The starting design was a 125-residue nanobody (VHH) set against a largely helical surface of a chemotaxis protein from an unclassified Campylobacter; the target sequence may represent a single domain. All structures and effects described here were predicted by computation, and none was measured. Residues are numbered sequentially along each chain, without an antibody numbering scheme.

Target sequence: MDNNLLQQNDEHIVRALEKINSAIKNFIDMSKDEPKFKEYYIELTSIGQEIFKLHEKFHSEFKELGDCKEKFYGKCDKTTLA

Starting nanobody sequence: QVQLVESGGGSVQAGGSLRLSCAASGKTNDIFVVGWFRQAPGKEREGVAALVTFPLKPYYADSVKGRFTVSLDNAKNTVYLQMNSLKPEDTALYYCAASERLSRYYSRPEAYDYWGQGTQVTVSA

Here is the predicted structure of the unmutated complex.
Amino acid sequence: MDNNLLQQNDEHIVRALEKINSAIKNFIDMSKDEPKFKEYYIELTSIGQEIFKLHEKFHSEFKELGDCKEKFYGKCDKTTLA
Amino acid sequence: QVQLVESGGGSVQAGGSLRLSCAASGKTNDIFVVGWFRQAPGKEREGVAALVTFPLKPYYADSVKGRFTVSLDNAKNTVYLQMNSLKPEDTALYYCAASERLSRYYSRPEAYDYWGQGTQVTVSA
């Protein structure tokens, strides 16, 4: 396994999730004036949720990436800060 | 560029409920994570709950799990903290905070870019 590529892809997925988040919220705003955009943000949300699940799977399967989300109440310390 | 305003604090008796609101304004569409923090006198600020705003994934501190619920109203750009079964030890100044990044440190104040002024919650025995 090439750990450099694994870490690069984790970063790419995180950046994609950030952009998808922004796009969903933009579609929500657009849907206030044009209701057809509700379908787009609903569908994009569903797609984004699957990408989020994949990201969580990466962290559960590859411990060098760390896993802090499931340990919020335990004050998890991760070394892979964005 | 983003302003956060908490509301809904107040005084209640133990066992009571309160709902806090965190209303966001300004350039809010890049906000990804909202966190709730609290600080009691003489104590450090501590993370209470966090919400990844899509896919609406909540996280809770052990001390509040099962009693507090975080939720989002996208249309109003408002995150709520429903606090049930309140205890005197929940007495604190409660802050909301927001981040544009999907970080892994939801309970750490350093992960958040924007902060509200806080709303006081007082729970009497």

All three binding loops reached the target. In CDR1, Asn29 lay against target Lys25 and hydrogen-bonded to Asn26 and Asp29, while Asp30 bonded to target Ser22. Binder Ile31 made backbone hydrogen bonds with target Asn21 and Lys25, and binder Phe32 covered target Leu17, Glu18 and Asn21. In CDR2, Thr53 bonded to target Lys25, Phe54 sat among the target's helices, Val52 and Pro55 met target Phe52, and Lys57 formed a salt bridge with target Glu56. In CDR3, Leu102 touched target Leu17, Glu18 and Phe52, Arg104 rested on target His59, and Tyr105 and Arg108 reached target Asp77.

The Y105G variant was predicted to lose affinity relative to the starting design. In CDR3, Tyr105 had rested against target Cys76 and Asp77, whereas glycine only grazed target Lys75. Removing the ring probably cost buried surface, and glycine may also have loosened the loop. The swap was dropped.

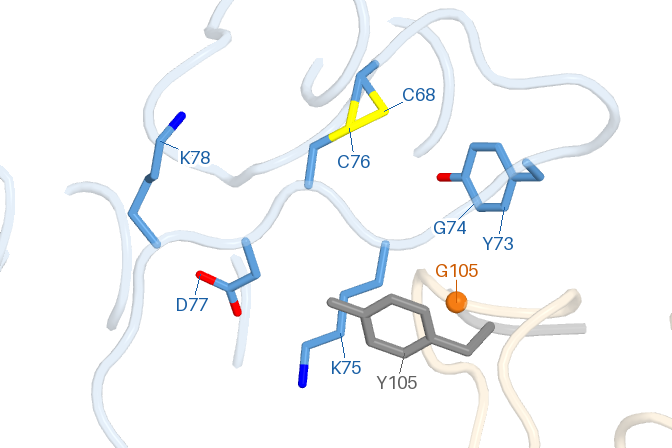
Y105G near target Lys75, Cys76 and Asp77, with the old side chain in gray, the new one in orange and target residues in blue. Only one of the repeated predictions is pictured each time, with dashes for its possible hydrogen bonds; the text goes by what most predictions agree on, which may be fewer bonds.

F54P weakened predicted binding sharply. The Phe54 ring in CDR2 had nestled among target Leu17, Ile20, Asn21, Ile24 and Gly48, a mostly nonpolar patch where the glycine leaves room for a bulky partner. The variant could not be placed reliably on the target. Proline probably filled too little of this space, and it also restricts the backbone.

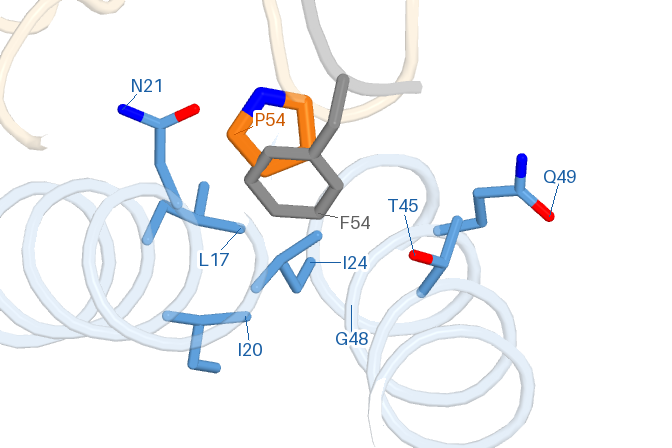
F54P laid onto the earlier design's pose, with target Leu17, Ile20, Asn21, Ile24 and Gly48.

Introducing T53K was expected to lower binding greatly. The neighboring CDR2 residue, Thr53, had hydrogen-bonded to target Lys25, and no dependable binding mode emerged after the swap. Lysine cannot accept that bond and would bring a second positive charge close by, either of which may have contributed.

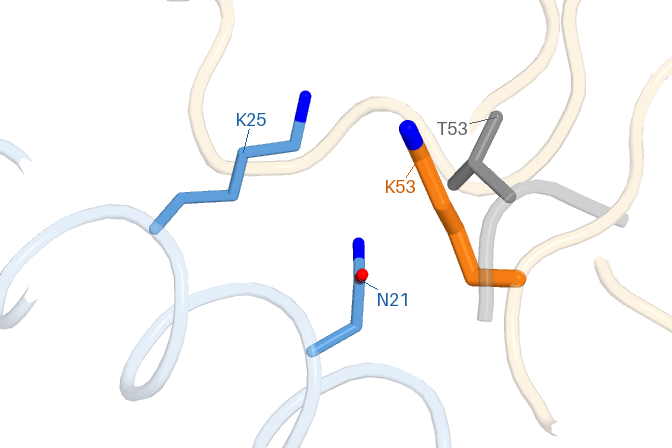
T53K beside target Asn21 and Lys25.

The computed affinity of the D30E variant came out far behind that of the starting design, still the best design so far. Asp30 in CDR1 had hydrogen-bonded to target Ser22, while the glutamate version had no trustworthy placement. The swap kept the charge and added just one methylene group, and the contacts did not explain so large an effect.

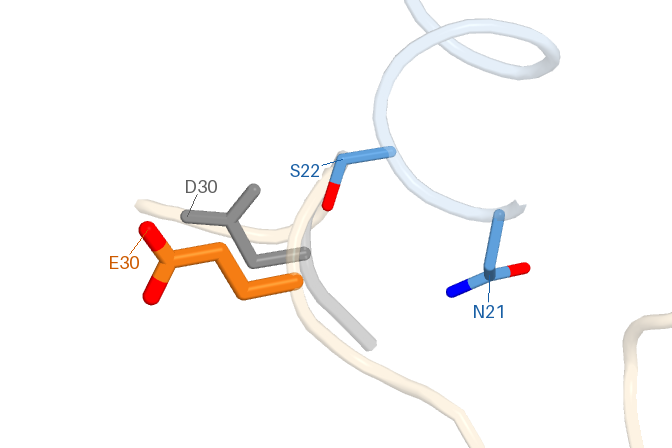
D30E beside target Asn21 and Ser22.

With Y59W and R108S, the binder likely ranked alongside the best design so far. Tyr59 in CDR2 had only brushed target Phe52 and Glu56, and Arg108 in CDR3 had leaned on target Asp77. Neither replacement kept a lasting contact. The binder shifted, however, and its Tyr105 gained a hydrogen bond to the backbone of target Cys68 and contact with Lys69, which may have offset the losses. Neither swap was kept.

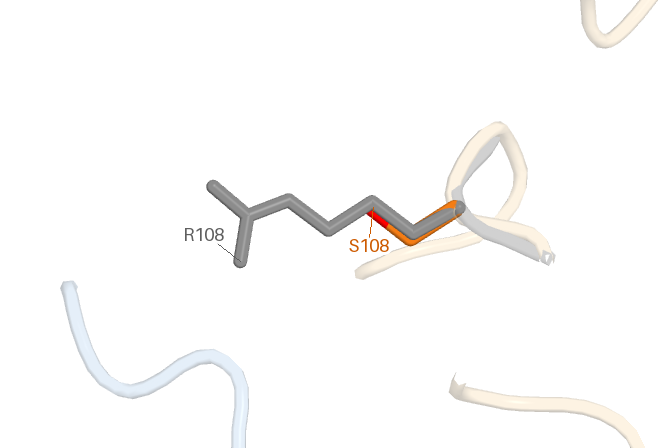
R108S with the old binder laid onto the new pose, where no target residue is close enough to be drawn.

The variant combining T53V and Y59F was predicted to lose much of its affinity. Each CDR2 swap removed a hydroxyl group, and the modelled complex became unreliable. Valine matches threonine in shape but cannot hydrogen-bond to target Lys25, whereas binder Tyr59 had made only marginal contact. Together with T53K, this pointed toward the threonine hydroxyl, although the two swaps were not separated.

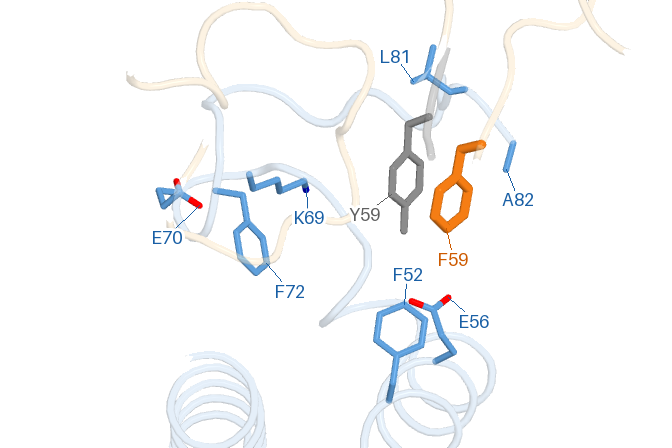
Y59F with target Phe52, Glu56, Lys69, Glu70 and Phe72.

Y59I together with Y106L weakened modelled binding severely, leaving no credible arrangement of the two proteins. Binder Tyr59 had skimmed target Phe52 and Glu56, and Tyr106 in CDR3 had made no persistent contact, so direct interactions offered little explanation. One or both rings may have supported the nanobody's own loops.

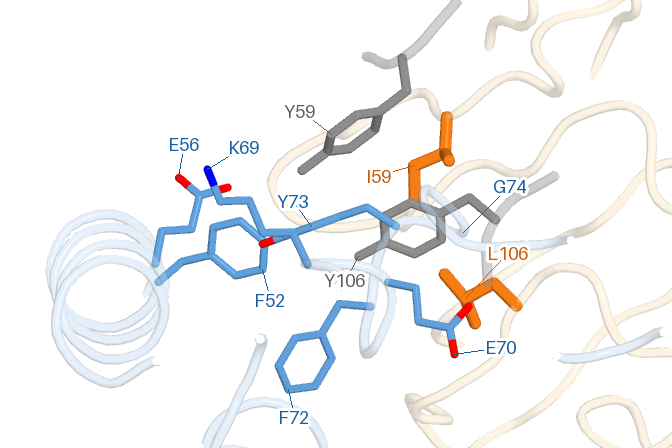
Y59I and Y106L with target Phe52, Glu56, Phe72 and Tyr73.

Introducing D30R and S107R was expected to leave binding roughly intact. Arg30 exchanged the aspartate's hydrogen bond to target Ser22 for glancing contact with Asn21 and Ser22, and CDR3 position 107 had no regular partner before or after. The binder moved, and its Asn29 lost contact with target Lys25 and its bond to Asp29. In this pairing, position 30 needed neither a negative charge nor a short side chain, which made the D30E result harder to interpret. The starting design was retained.

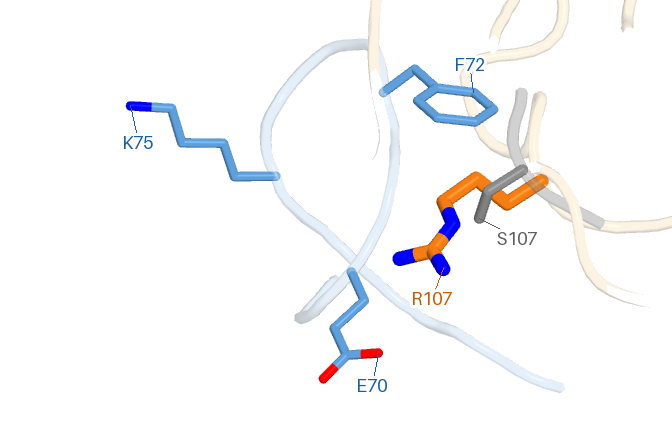
S107R near target Glu70, Phe72 and Lys75.

The predicted affinity of the F54N variant came out far behind that of the best design so far. With a small polar amide replacing the ring that had met target Leu17, Ile20 and Ile24, the binder found no convincing position. Since both asparagine and proline fared badly, the missing nonpolar bulk was the likeliest common cause.

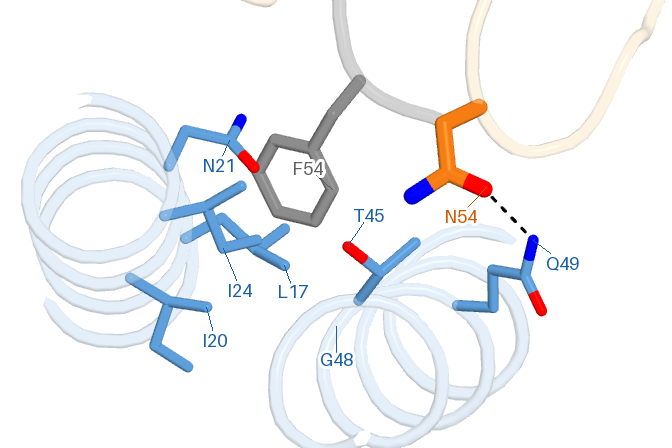
F54N among target Leu17, Ile20, Asn21, Ile24 and Gly48.

With P55I and A111V, the binder likely ranked above the starting design. Ile55 in CDR2 lay against target Gln49 and Phe52, as proline had, and CDR3 position 111 had no consistent target contact in either form. Binder Leu102 additionally reached target Val14. Isoleucine may have fitted the target's aromatic ring better or let the loop settle differently, but the gain could not be assigned to either swap alone. Both were carried forward in the new best design so far.

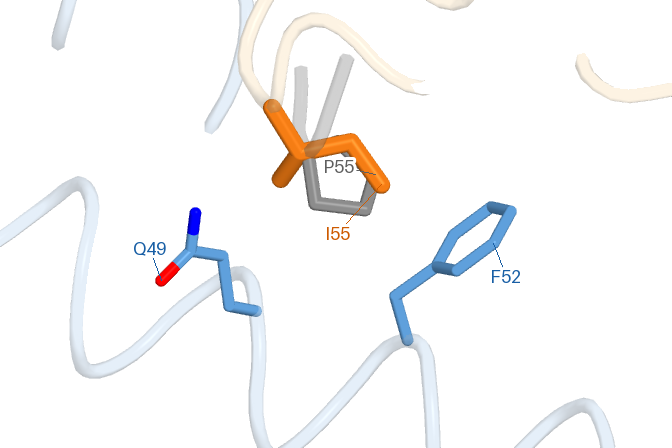
P55I against target Gln49 and Phe52.

The N29W variant was predicted to suffer a large loss of affinity. Asn29 in CDR1 had lain along target Lys25 while hydrogen-bonding to Asn26 and Asp29, and the tryptophan version could not be positioned with any certainty. A large indole was probably a poor substitute for a compact amide on this polar stretch of helix.

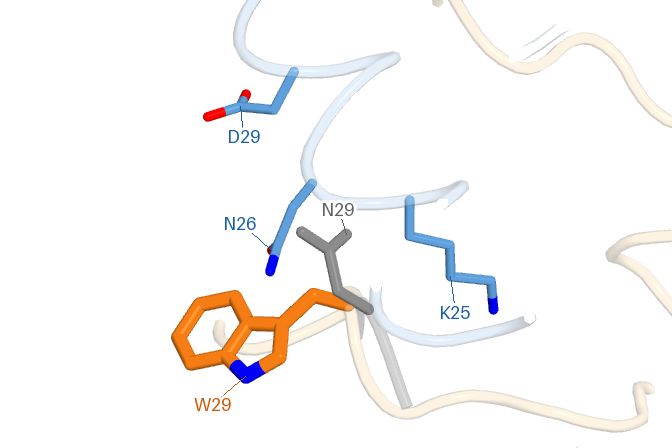
N29W beside target Lys25, Asn26 and Asp29.

I55L strongly weakened predicted binding. Leucine touched the same target residues as isoleucine, Gln49 and Phe52, but in CDR3, Arg101 lost a salt bridge to target Glu18. The local contacts did not account for the size of the drop. Moving the side-chain branch may have altered how the binder sat, suggesting that shape mattered here beyond hydrophobicity.

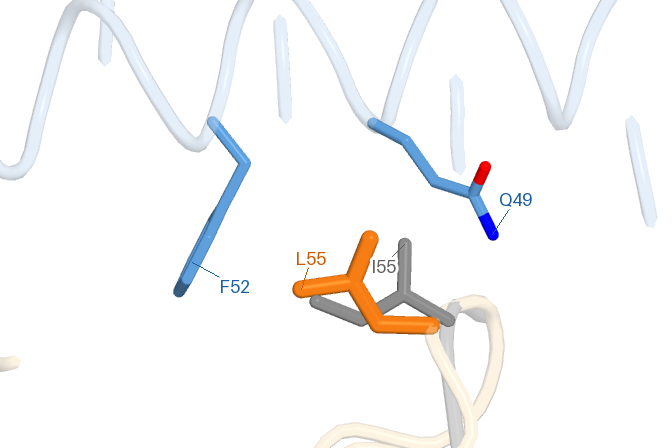
I55L against target Gln49 and Phe52.

Introducing R101V and L102F into CDR3 was expected to lower binding substantially. Arg101 had paired with target Glu18, despite lying near the like-charged Arg15; in a shifted complex, Val101 met target Lys69 and Glu70 instead. Phe102 kept leucine's contacts with target Val14, Phe52 and His55 and its backbone bond to Glu18, but lost Leu17. The missing salt bridge, the bulkier ring or both could have been responsible.

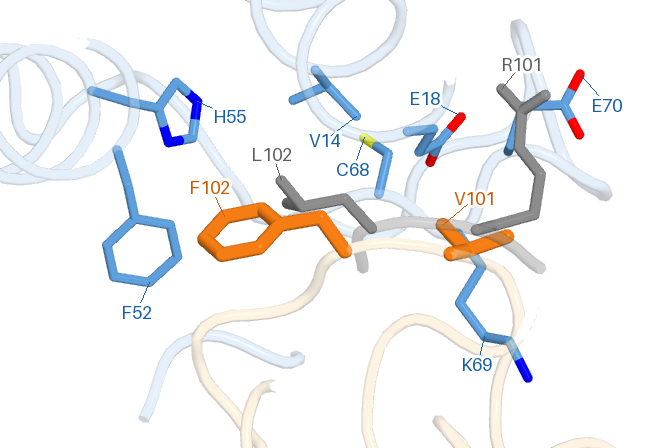
R101V and L102F with target Val14, Glu18, Phe52, His55, Lys69 and Glu70.

The computed affinity of the L102E variant came out ahead of that of the best design so far. Glutamate gave up leucine's contacts with target Leu17, Phe52 and His55, but lay against Val14 and Glu18 and preserved the backbone bond to Glu18. Elsewhere, binder Phe54 picked up target Ile20, and binder Arg104 lost a salt bridge to target Asp67. These changes did not readily explain the gain, especially with two glutamates now close together, although the position evidently did not require a hydrophobic residue. L102E joined P55I and A111V in the best design so far.

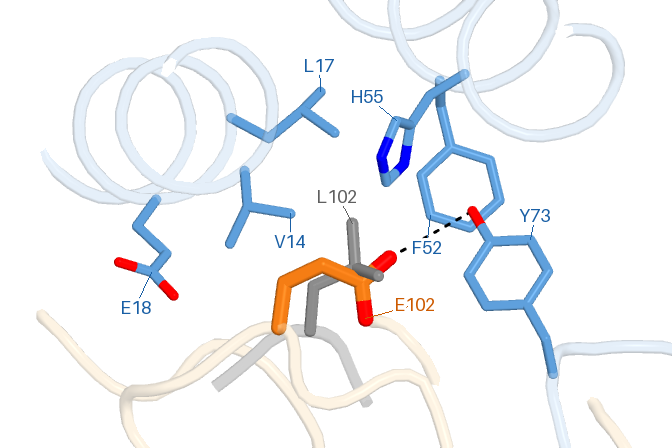
L102E with target Val14, Leu17, Glu18, Phe52 and His55.

With V33I and E102S, the binder likely ranked below the best design so far. Position 33 in CDR1 had no sustained target contact with either side chain. Ser102 retained the contact and backbone bond with target Glu18 but no longer reached Val14. The binder also shifted, and its Phe54 lost target Ile20. Serine may have been too short, though an indirect effect of V33I could not be excluded.

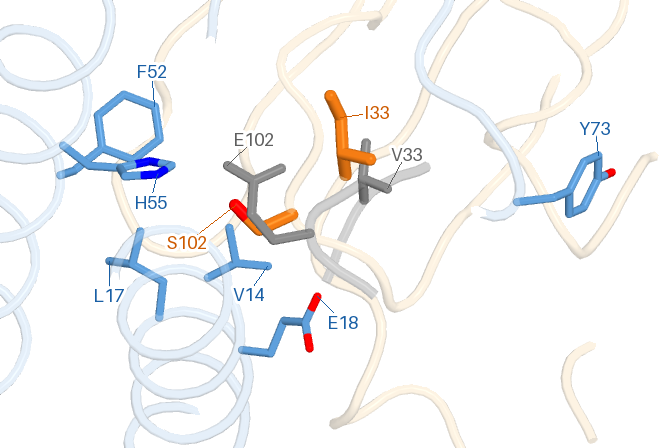
V33I and E102S with target Val14, Leu17, Glu18 and Phe52.

The K57Y variant was predicted to lose considerable affinity. Lys57 in CDR2 had by this stage rested only on target Phe52; tyrosine kept that contact, added Lys53 and Glu56, and hydrogen-bonded to Glu56. Binder Phe32 also gained target Phe52, and binder Phe54 gained Lys25 and a backbone bond to Asn21. However, binder Ile31 and Thr53 both lost their hydrogen bonds to target Lys25, and Phe54 left target Ile20. The new contacts apparently did not compensate for those they displaced.

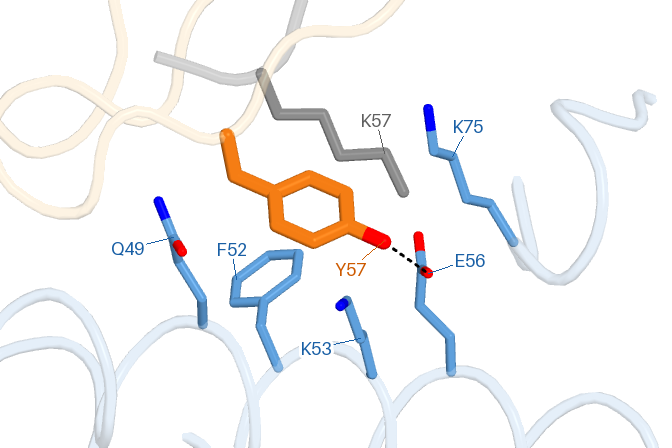
K57Y with target Phe52, Lys53 and Glu56.

R104G left predicted binding essentially unchanged. Arg104 in CDR3 had formed a salt bridge with target Asp10 and had both touched and hydrogen-bonded to His59, and glycine preserved none of this. Binder Arg101, however, no longer sat close to target Arg15. Relief of that repulsion may have balanced the loss, or the arginine's contacts may have been worth little. The swap was not adopted.

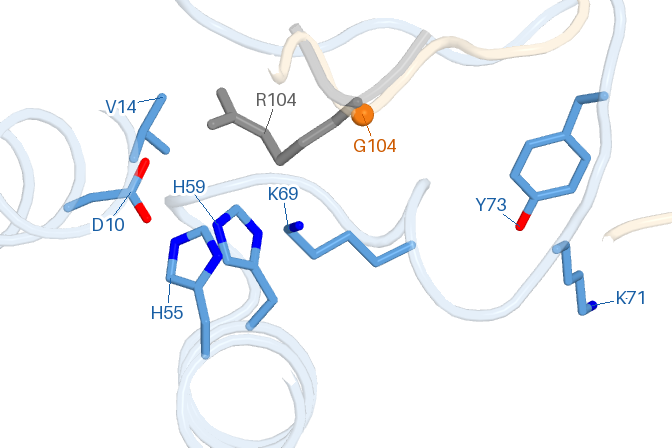
R104G with target Asp10, Val14, His55 and His59.

Introducing F54Y was expected to lower binding. Tyrosine kept target Asn21 and Ile24, adding Lys25 and a backbone bond to Asn21, but lost Ile20 and Gly48. As the binder moved, its Phe32 reached target Phe52, and its Ile55 touched target Asn21 and made a backbone bond to it. Binder Ile31 and Thr53 again lost their bonds to target Lys25. The added hydroxyl probably did not suit the nonpolar recess, although keeping a ring was less costly than introducing proline or asparagine had been.

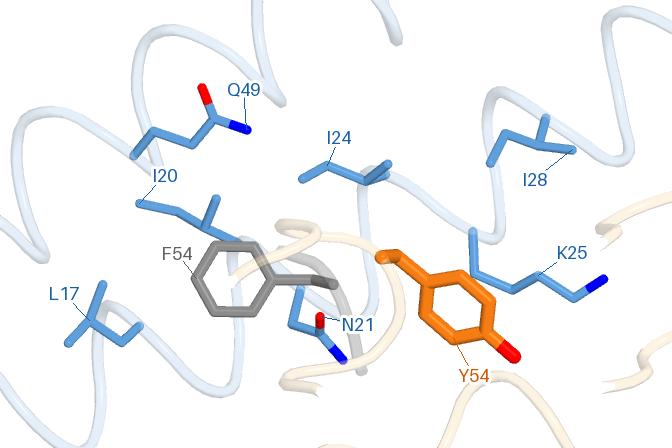
F54Y with target Leu17, Ile20, Asn21, Ile24 and Lys25.

The best design overall carried P55I, L102E and A111V. It ranked far above the start in predicted binding, and its interface was modelled with moderate confidence.

Final nanobody sequence: QVQLVESGGGSVQAGGSLRLSCAASGKTNDIFVVGWFRQAPGKEREGVAALVTFILKPYYADSVKGRFTVSLDNAKNTVYLQMNSLKPEDTALYYCAASERESRYYSRPEVYDYWGQGTQVTVSA

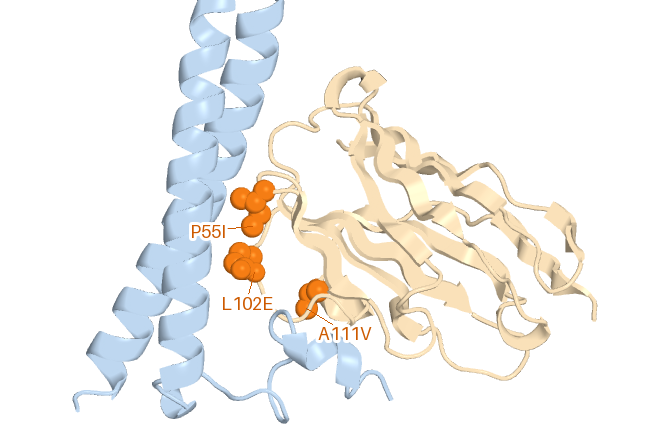
The whole final complex, with the target in pale blue, the binder in pale orange and the side chains that differ from the start as orange spheres.

Taken together, the predictions favored a nonpolar anchor bordered by compact hydrogen-bonding residues. The clearest preference was for phenylalanine at binder position 54, against target Ile20, Asn21, Ile24 and Gly48. Beside it, they favored isoleucine over leucine at position 55, facing target Gln49 and Phe52. They also favored keeping binder Asn29, Thr53 and the backbone bonds of Ile31, which together engaged target Asn21, Lys25, Asn26 and Asp29. In CDR3, glutamate did best at position 102, reaching target Val14 while its backbone held Glu18, and tyrosine outperformed glycine at 105. Binder Arg104 appeared dispensable, as did Arg108 in one paired variant.

The predictions argued against small or hydroxyl-bearing replacements at binder position 54, lysine at 53, glutamate at 30, and bulky aromatic residues at 29 or 57. Above all, they disfavored gaining new contacts at the expense of the ring's seat by target Ile20 and the hydrogen bonds to target Lys25.